# Design review: a nanobody against a DUF7344 domain-containing protein

The target is the DUF7344 domain-containing protein from Halomicroarcula laminariae.

Target sequence: MTDQAIGYGPLFSVLAHPRRRALVVLLAIAPEGSLDLATAAHVLAVLEDGSGVSTKQVRNVRTSLKRSHQAPLQTADIVEYGTSRLERGPRFGAAVRAIAHAAEKPQTQQ

Starting nanobody, numbered sequentially rather than by an antibody scheme: QVQLVESGGGLVQAGGSLRLSCAASGSTLSSYITGWYRQAPGKQRELVAAIIGGVPIAYADSVKGRFTLSRDNAKNTVYLQMNSLKPEDTAVYYCNVVSDSEYWGQGTQVTVSS

This is the structural model for those sequences.
């Protein structure tokens, strides 16, 4: 059994949370591969609850990004947390591949 | 060693349509987040649309309802169908893929005249 095979198991567990998957996608499309934490929280709140999100909803997401999601994402090497910015971690690519595989659906042939 | 080749750009009158293609070689697009970005002179590069696993996941507000992303897995190609084009859509359009590494195409010019 290789580290890659074992790595997908823990990676899949960490990525079971939809907010963590959404954050990976945001970091993939973010300029220079990094994202301001406050901005990430706002975008995630909108994705989850719509464009009319309250300031409280955004604050709750921001707090959870630091208190609930930081340790799992950093320990799995998916996301690196800086002082105010999120960066792609060493296993960011594996996370993208896992999400892409899970999101795969049959294309309708024309 | 992933290569991306954009094509389909050109000169078109306002209200017209163009279809951009991003053909990938060296790896399958099914393992990537693929995005279309654009950069007008003197402006920052901006996301236009993005797709993961065959599912479009983002469109810029300025292009919603006019632009449509799709993927043809057999051809390892992502398409951006651009309808109802406006002069404000004039830019160089770039294809980008992200996973372990990030790769960019060379860009294709889209010019929309009034």
């Amino acid at each position: 059994m290789t580290d890659q095979a074992i790595g997908y198991g823990p990676l899949f567990s960490v990525l079971a949370h939809p907010r963590r998957r959404a954050l990976v996608v945001l970091l993939a499309i973010a300029p220079e591969g990094s994202l301001d934490l406050a901005t990430a929280a706002h975008v995630l709140a909108v994705l989850e609850d719509g464009s009319g999100v309250s300031t409280k909803q955004v604050r709750n997401v921001r707090t959870s990004l630091k208190r609930s999601h930081q340790a799992p994402l950093q320990t799995a090497d998916i996301v690196e947390y800086g002082t105010s910015r999120l960066e792609r971690g060493p296993r960011f690519g594996a996370a993208v591949r896992a999400i892409a595989h899970a999101a795969e659906k049959p294309q309708t042939q024309q | 060693q992933v290569q991306l080749v954009e094509s389909g750009g050109g000169l078109v009158q306002a209200g017209g349509s163009l279809r951009l293609s991003c053909a990938a070689s060296g790896s399958t697009l099914s393992s990537y987040i693929t995005g279309w970005y654009r950069q007008a002179p003197g402006k920052q590069r901006e996301l236009v649309a993005a797709i993961i696993g065959g599912v479009p996941i983002a469109y810029a507000d300025s292009v919603k309802g006019r632009f449509t992303l799709s993927r043809d897995n057999a051809k390892n190609t992502v398409y951006l169908q651009m309808n109802s084009l406006k002069p404000e859509d004039t830019a160089v359009y770039y294809c980008n893929v992200v996973s372990d590494s990030e790769y960019w195409g060379q860009g294709t010019q889209v010019t929309v005249s009034s």

All structures and binding outcomes here are computational predictions, and none has been measured.

## CDR3 and CDR2 along the target's helices

The first mutant changes serine 99 to glycine and tyrosine 103 to phenylalanine in the binder's CDR3. Ser99 rests against target Val96, while Tyr103 has no stable contact. The mutant is predicted to associate with the target more readily than the starting design, and it becomes the template, the best design so far, on which further replacements are made. Gly99 only grazes target Phe92, Gly93 and Val96, and Phe103 stays unengaged. Glycine may let the loop settle more comfortably against the helix, although neither replacement is tested alone.

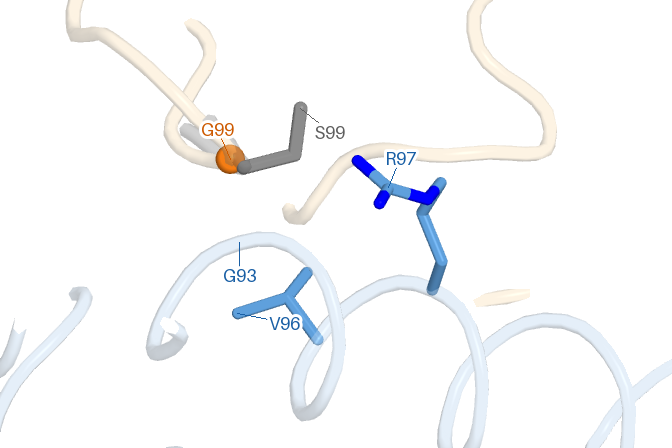
Serine 99 to glycine near target Gly93, Val96 and Arg97, with the old side chain gray, the new residue orange and the target's residues blue. Throughout, dashed lines are the polar contacts of just the one model drawn; some don't hold up in repeat predictions, and the text doesn't count them.

Next come glycine 53 to arginine in CDR2 and glutamate 102 to glutamine in CDR3. Gly53 lightly touches target Ala100, Ala103 and Glu104, and Glu102 forms a salt bridge with target Arg88. Predicted affinity falls sharply relative to the template. Arg53 meets target Ala100 and pairs with target Glu104, but the binder's framework Arg71 loses its own bridge to that glutamate. Gln102 keeps only a hydrogen bond to target Arg88. The new charge pair probably fails to repay those given up.

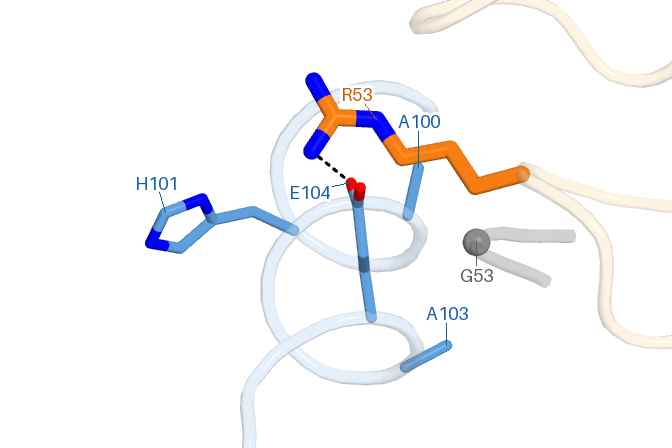
Glycine 53 to arginine beside target Ala100, His101, Ala103 and Glu104.

## CDR1 between target Ala28 and His101

In CDR1, serine 31 to valine accompanies isoleucine 33 to tryptophan. Ser31 lies against target Arg97, and Ile33 against target Val25, Ala28 and Val96. Compared with the template, this binder shows a large loss of predicted affinity. It cannot be placed reliably on the target, so its contacts are unknown. Tryptophan may be too large for the nonpolar patch that isoleucine occupies.

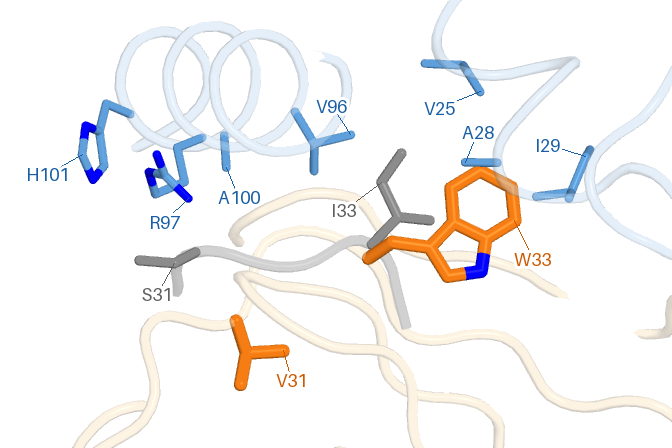
Serine 31 to valine and isoleucine 33 to tryptophan, laid onto the template's pose near target Val25, Ala28, Val96 and Arg97.

The same two binder residues, with the same contacts, then change differently: serine 31 to methionine and isoleucine 33 to tyrosine. The pair greatly lowers computed affinity. Again no dependable binding geometry emerges. Both aromatic replacements at position 33 suggest limited room, though the nonpolar side chains at position 31 could share the blame.

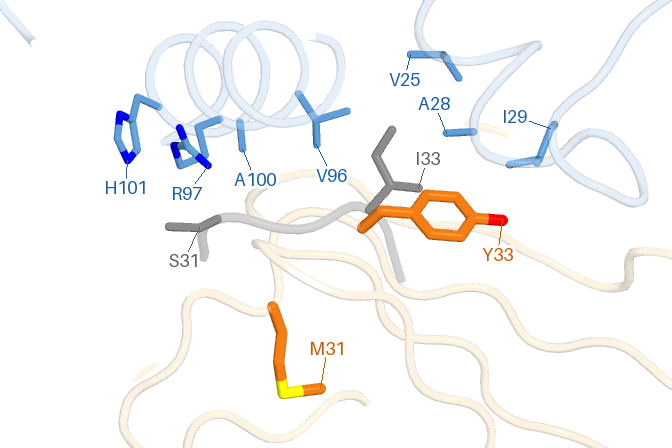
Serine 31 to methionine and isoleucine 33 to tyrosine, overlaid on the template's pose near target Val25, Ala28, Val96 and Arg97.

Another mutant takes serine 31 to aspartate, beside target Arg97, and isoleucine 33 to valine, on the nonpolar patch. The predicted consequence for complex formation is a gain, and both replacements enter the template. Asp31 stays against target Arg97 and adds a hydrogen bond to target His101. Val33 keeps only target Ala28, while binder Val98 gains contact with target Arg88. An acid plausibly suits these arginine and histidine neighbours, and the shorter valine may ease crowding.

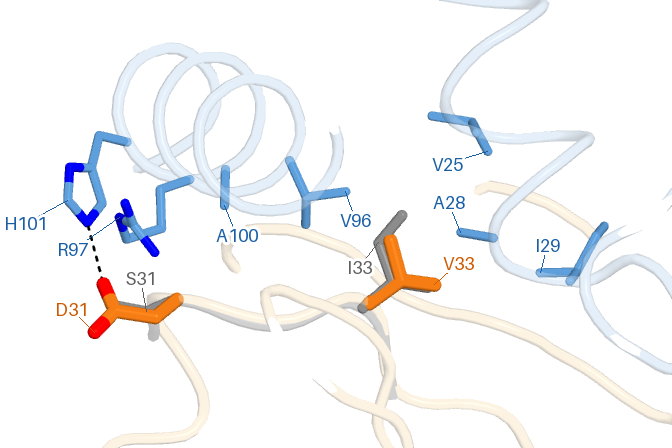
Serine 31 to aspartate and isoleucine 33 to valine among target Ala28, Val96, Arg97 and His101.

## The loops facing target Val25, Arg88 and the Arg97 helix

Glycine 53 to phenylalanine is combined with aspartate 100 to tyrosine. Gly53 skims the target helix around Ala100, and binder Asp100 forms a salt bridge with target Arg97. The mutant is expected to bind far less avidly than the template. With no trustworthy model of the complex, crowding at position 53 and removal of the acid are both possible causes.

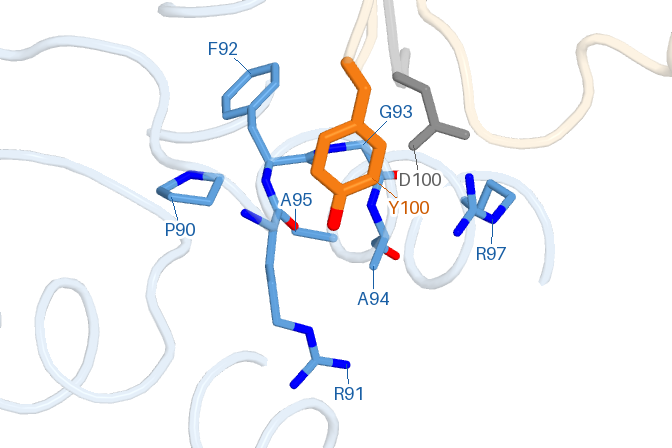
Aspartate 100 to tyrosine, laid onto the template's pose near target Phe92, Gly93, Ala94 and Arg97.

The next pair is isoleucine 57 to lysine and aspartate 100 to glutamine. Ile57, in CDR2, contacts target Val25, while Asp100 pairs with target Arg97. This mutant is predicted to associate less readily than the template. Lys57 still reaches target Val25, as binder Ile52 now does, and Gln100 hydrogen-bonds to the backbone of target Pro90, Phe92 and Gly93. Binder Val98 loses target Arg88. The cost may come from the missing salt bridge or from placing a charge against a nonpolar residue.

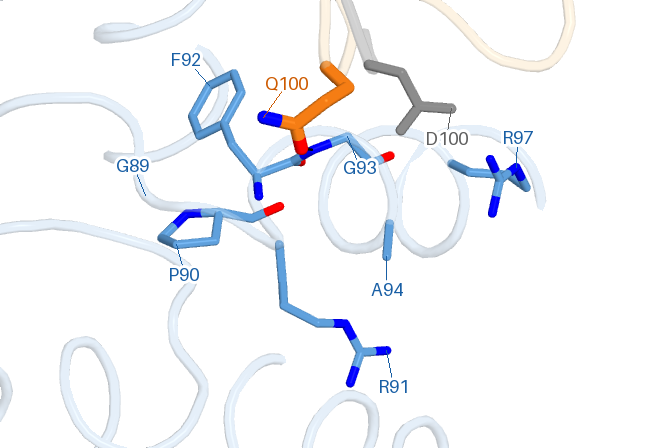
Aspartate 100 to glutamine near target Pro90, Phe92, Gly93 and Arg97.

Within CDR3, valine 98 to isoleucine comes with glycine 99 to serine. Val98 touches target Ala28 and Arg88, and Gly99 brushes target Phe92, Gly93 and Val96. Modelled affinity falls far below the template's. Ile98 keeps the same partners, and Ser99 regains target Val96. Binder Tyr37 and Ala50 add packing against target Ile29, and binder Asp100 against target Gly93, but Asp31 leaves target Arg97. These contacts do not readily explain so large a drop, though extra bulk in CDR3 may shift the fit.

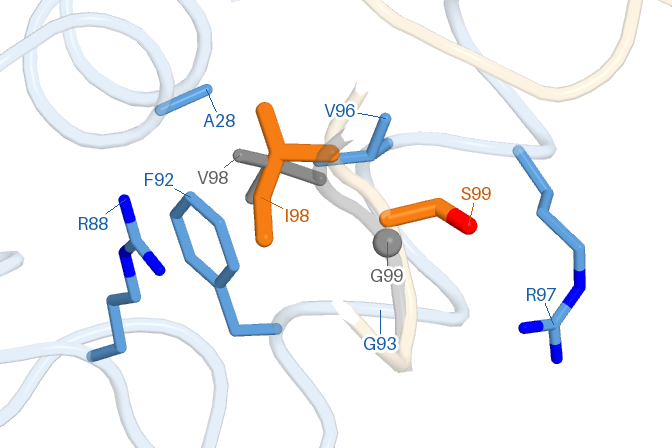
Valine 98 to isoleucine and glycine 99 to serine with target Ala28, Arg88, Phe92 and Val96.

In CDR2, glycine 53 to leucine is paired with valine 55 to isoleucine. Both old residues graze target Ala103, and Gly53 also borders target Ala100 and Glu104. Against the template, the binder shows a steep loss of predicted affinity. Its position on the target is uncertain. Light contact here may reflect a close approach that leaves no space for larger side chains.

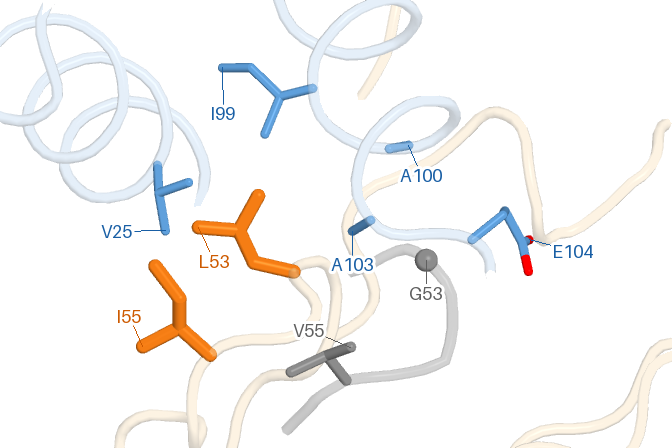
Glycine 53 to leucine and valine 55 to isoleucine, overlaid on the template's pose near target Ile99, Ala100, Ala103 and Glu104.

Aspartate 31 to glutamate and glycine 53 to isoleucine follow. Asp31 engages target Arg97 and His101, and Gly53 sits further along the same target helix. Together they lower predicted affinity severely. No reliable pose is found. Glutamate preserves the charge, so its extra length or the branched side chain at position 53 is the likelier problem.

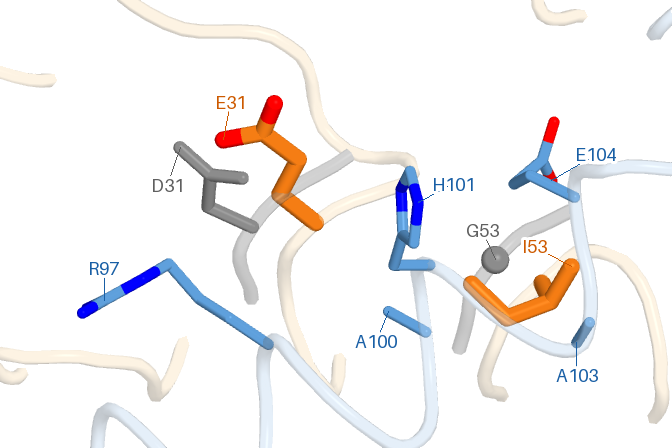
Aspartate 31 to glutamate and glycine 53 to isoleucine along target Arg97, Ala100, His101 and Glu104.

Both CDR3 acids change next, aspartate 100 to tyrosine and glutamate 102 to threonine. They form salt bridges with target Arg97 and Arg88, respectively. The computed effect on complex formation is a large loss. Tyr100 lies across target Gly93, Ala94 and Arg97, and Thr102 hydrogen-bonds to target Arg88, which binder Val98 no longer touches. Neutral contacts appear to be poor substitutes for charge pairing with these arginines.

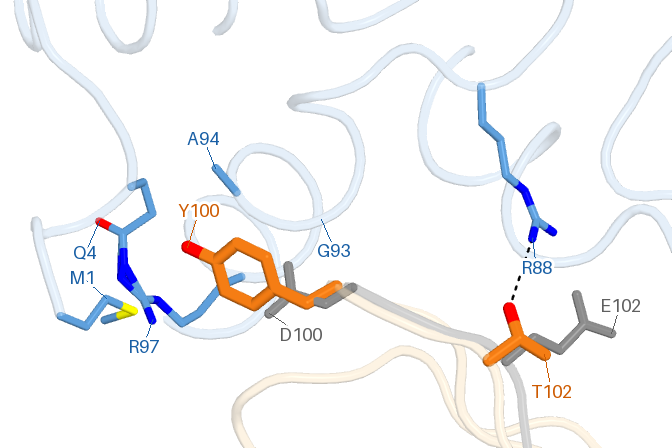
Aspartate 100 to tyrosine and glutamate 102 to threonine with target Arg88, Gly93, Ala94 and Arg97.

Another mutant joins valine 33 to alanine with glycine 53 to leucine. Val33 rests on target Ala28, and Gly53 lies at the helix surface near target Ala100. It is predicted to bind much less avidly than the template. The complex is too uncertain to assign contacts. Alanine may be too short to reach target Ala28, but Leu53 has also fared poorly with a different partner.

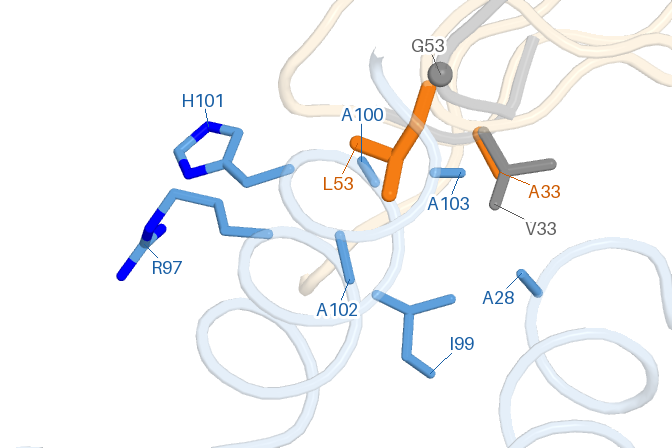
Valine 33 to alanine and glycine 53 to leucine, laid onto the template's pose near target Ala28, Ile99, Ala100 and Ala103.

Glycine 99 to serine is then tried with glutamate 102 to aspartate. Gly99 makes glancing contact around target Val96, and Glu102 bridges to target Arg88. The mutant is expected to associate far less readily than the template. Ser99 hydrogen-bonds to target Arg97 and Asp102 keeps the salt bridge, but binder Val98 loses target Arg88. Both mutants that restore Ser99 do badly, which supports a preference for glycine, although the shorter acid may also pull the loop out of place.

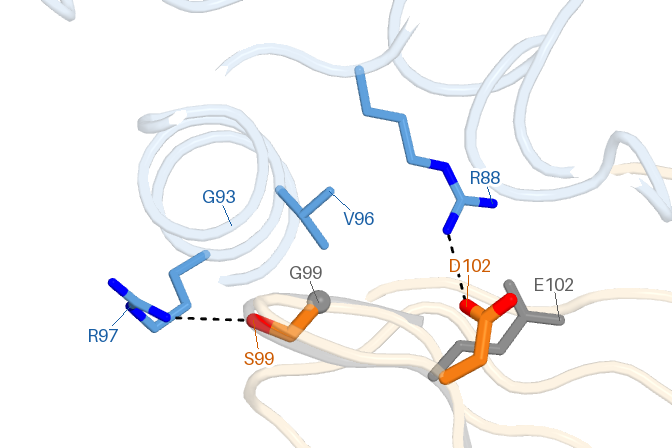
Glycine 99 to serine and glutamate 102 to aspartate near target Arg88, Gly93, Val96 and Arg97.

The following mutant carries isoleucine 57 to valine and serine 101 to glycine. Ile57 leans on target Val25, whereas Ser101 has no lasting contact. Predicted affinity rises relative to the template, and both replacements are carried forward. Val57 still meets target Val25 and Gly101 remains unengaged, so the contacts leave the gain unexplained. A neater fit in CDR2 or an easier turn in CDR3 is possible.

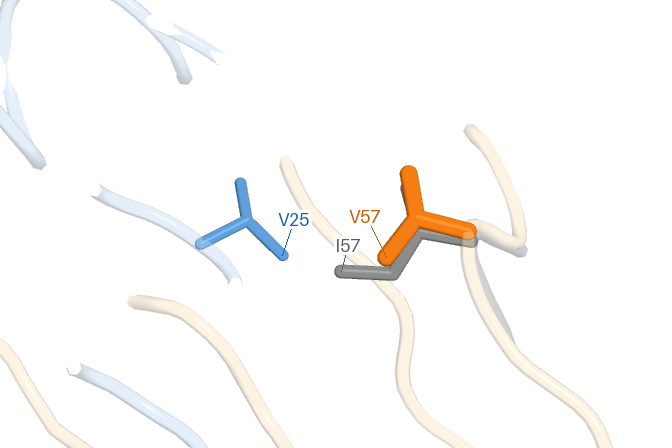
Isoleucine 57 to valine beside target Val25.

## The loops around target Ile99 to Glu104 and Arg88

Adjacent CDR2 residues now change together, isoleucine 52 to methionine and glycine 53 to arginine. Ile52 nestles against target Ile99 and Ala100, with Gly53 just touching the helix alongside. Compared with the new template, the binder shows a major loss of computed affinity. No convincing arrangement on the target emerges. Flexible methionine may fit less snugly than isoleucine, and arginine may again disturb the surroundings of target Glu104.

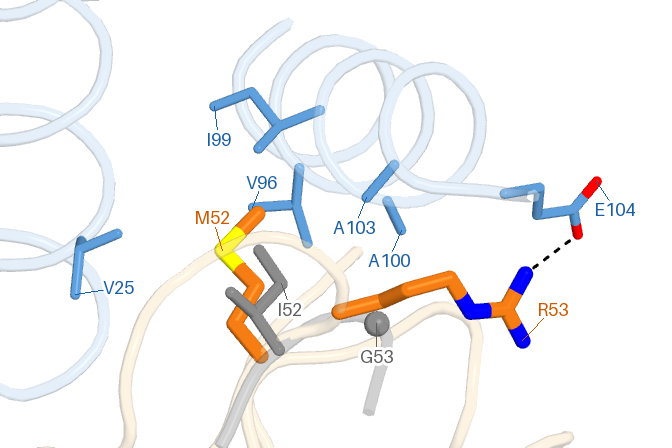
Isoleucine 52 to methionine and glycine 53 to arginine near target Ile99, Ala100, Ala103 and Glu104.

In CDR1, aspartate 31 to proline accompanies tyrosine 32 to arginine. Asp31 contacts target Arg97 and hydrogen-bonds to target His101, while Tyr32 grazes target Val96 and Ala100. The pair sharply lowers modelled affinity. Pro31 sits against target Ala100 and His101 without the hydrogen bond, and Arg32 only brushes target Arg97 and Ala100. Binder Ser30, Val33 and Gly99 gain contacts with target Glu104, Val96 and Arg97, respectively, while Val57 leaves target Val25. Removing an acid and adding a base near target Arg97 may outweigh those additions.

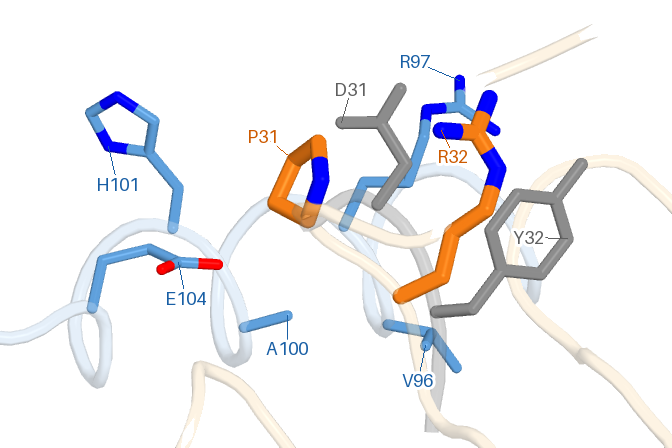
Aspartate 31 to proline and tyrosine 32 to arginine with target Val96, Arg97, Ala100 and His101.

Serine 30 to glutamine is combined with isoleucine 52 to lysine. Ser30, in CDR1, lightly touches target Ala100, His101 and Glu104, and Ile52 covers target Ile99 and Ala100. The predicted result for complex formation is a heavy loss. The binding geometry is unresolved, but burying a lysine charge against nonpolar residues is a plausible cause.

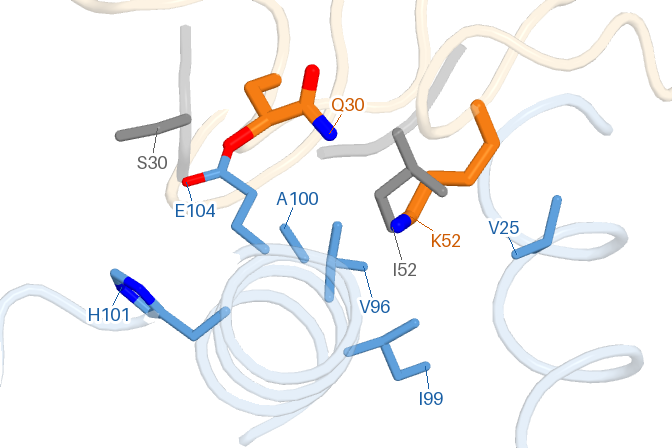
Serine 30 to glutamine and isoleucine 52 to lysine near target Ile99, Ala100, His101 and Glu104.

Glycine 53 to tyrosine comes with glutamate 102 to proline. Gly53 borders target Ala100, Ala103 and Glu104, and Glu102 pairs with target Arg88. This mutant is expected to bind far less avidly than the template. It has no credible pose to inspect. Tyrosine may crowd the helix, while proline removes a charge and could distort CDR3.

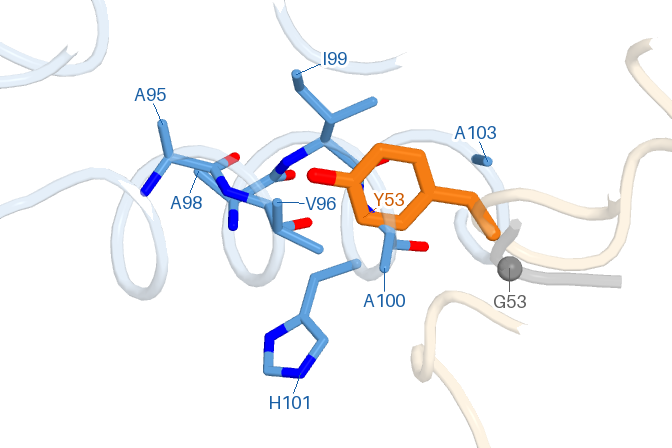
Glycine 53 to tyrosine, overlaid on the template's pose near target Val96, Ile99, Ala100 and Ala103.

Aspartate 31 to threonine is paired with valine 98 to leucine. Asp31 meets target Arg97 and His101, and Val98 touches target Ala28 and Arg88. The mutant is predicted to associate much less readily than the template. Its contacts cannot be assigned with confidence. Losing the acid may matter, and leucine, like isoleucine before it, may be too large at position 98.

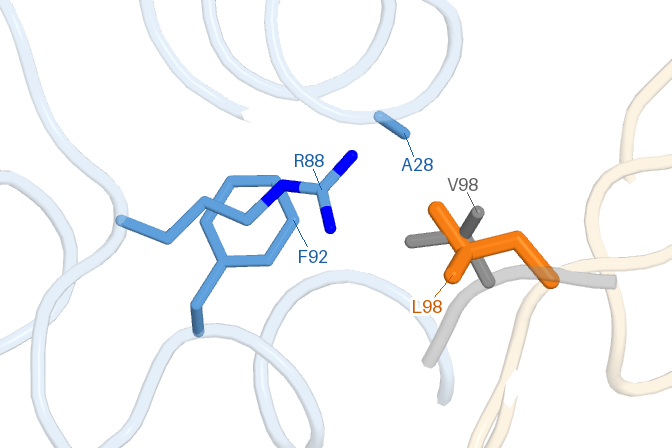
Valine 98 to leucine among target Ala28, Arg88 and Phe92.

## The whole interface

The best design carries serine 31 to aspartate, isoleucine 33 to valine, isoleucine 57 to valine, serine 99 to glycine, serine 101 to glycine and tyrosine 103 to phenylalanine. It is predicted to bind far better than the starting nanobody, and its interface is modelled with confidence.

Final sequence: QVQLVESGGGLVQAGGSLRLSCAASGSTLSDYVTGWYRQAPGKQRELVAAIIGGVPVAYADSVKGRFTLSRDNAKNTVYLQMNSLKPEDTAVYYCNVVGDGEFWGQGTQVTVSS

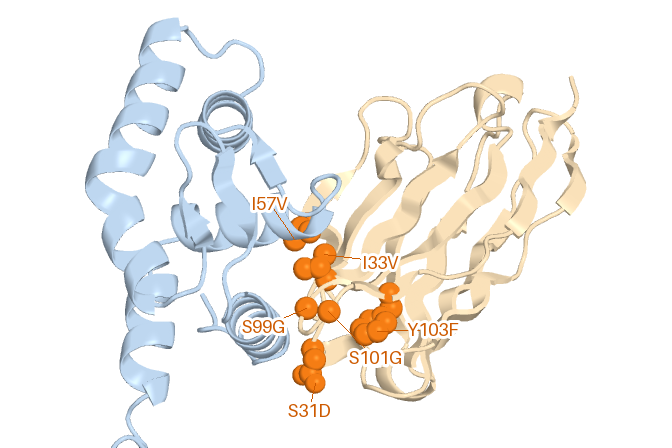
The final complex, with the target pale blue, the binder pale orange and the side chains that differ from the start as orange spheres.

The predictions favor compact nonpolar side chains against this target's helices: binder Val33 and Val98 on target Ala28, Val57 on target Val25, and Ile52 on target Ile99 and Ala100. The unchanged framework contributes too, with Leu47 against target Ile29 and Tyr37 hydrogen-bonded to that residue's backbone.

Around this core, they favor complementary charges. Binder Asp31 meets target Arg97 and His101, Glu102 pairs with target Arg88, and Arg71 pairs with target Glu104. Binder Asp100 also seems worth keeping, since every mutant replacing it fares worse, although its earlier bridge to target Arg97 is not among the final design's clear contacts.

Glycine is favored at binder positions 53 and 99. The predictions discourage aromatic rings at binder position 33, anything larger than valine at 98, lysine at 52 or 57, and removal of the interface acids. Because all replacements come in pairs, these preferences are inferences. The most consistent is to leave binder Gly53 alone, as every mutant with a side chain there is predicted to bind far worse.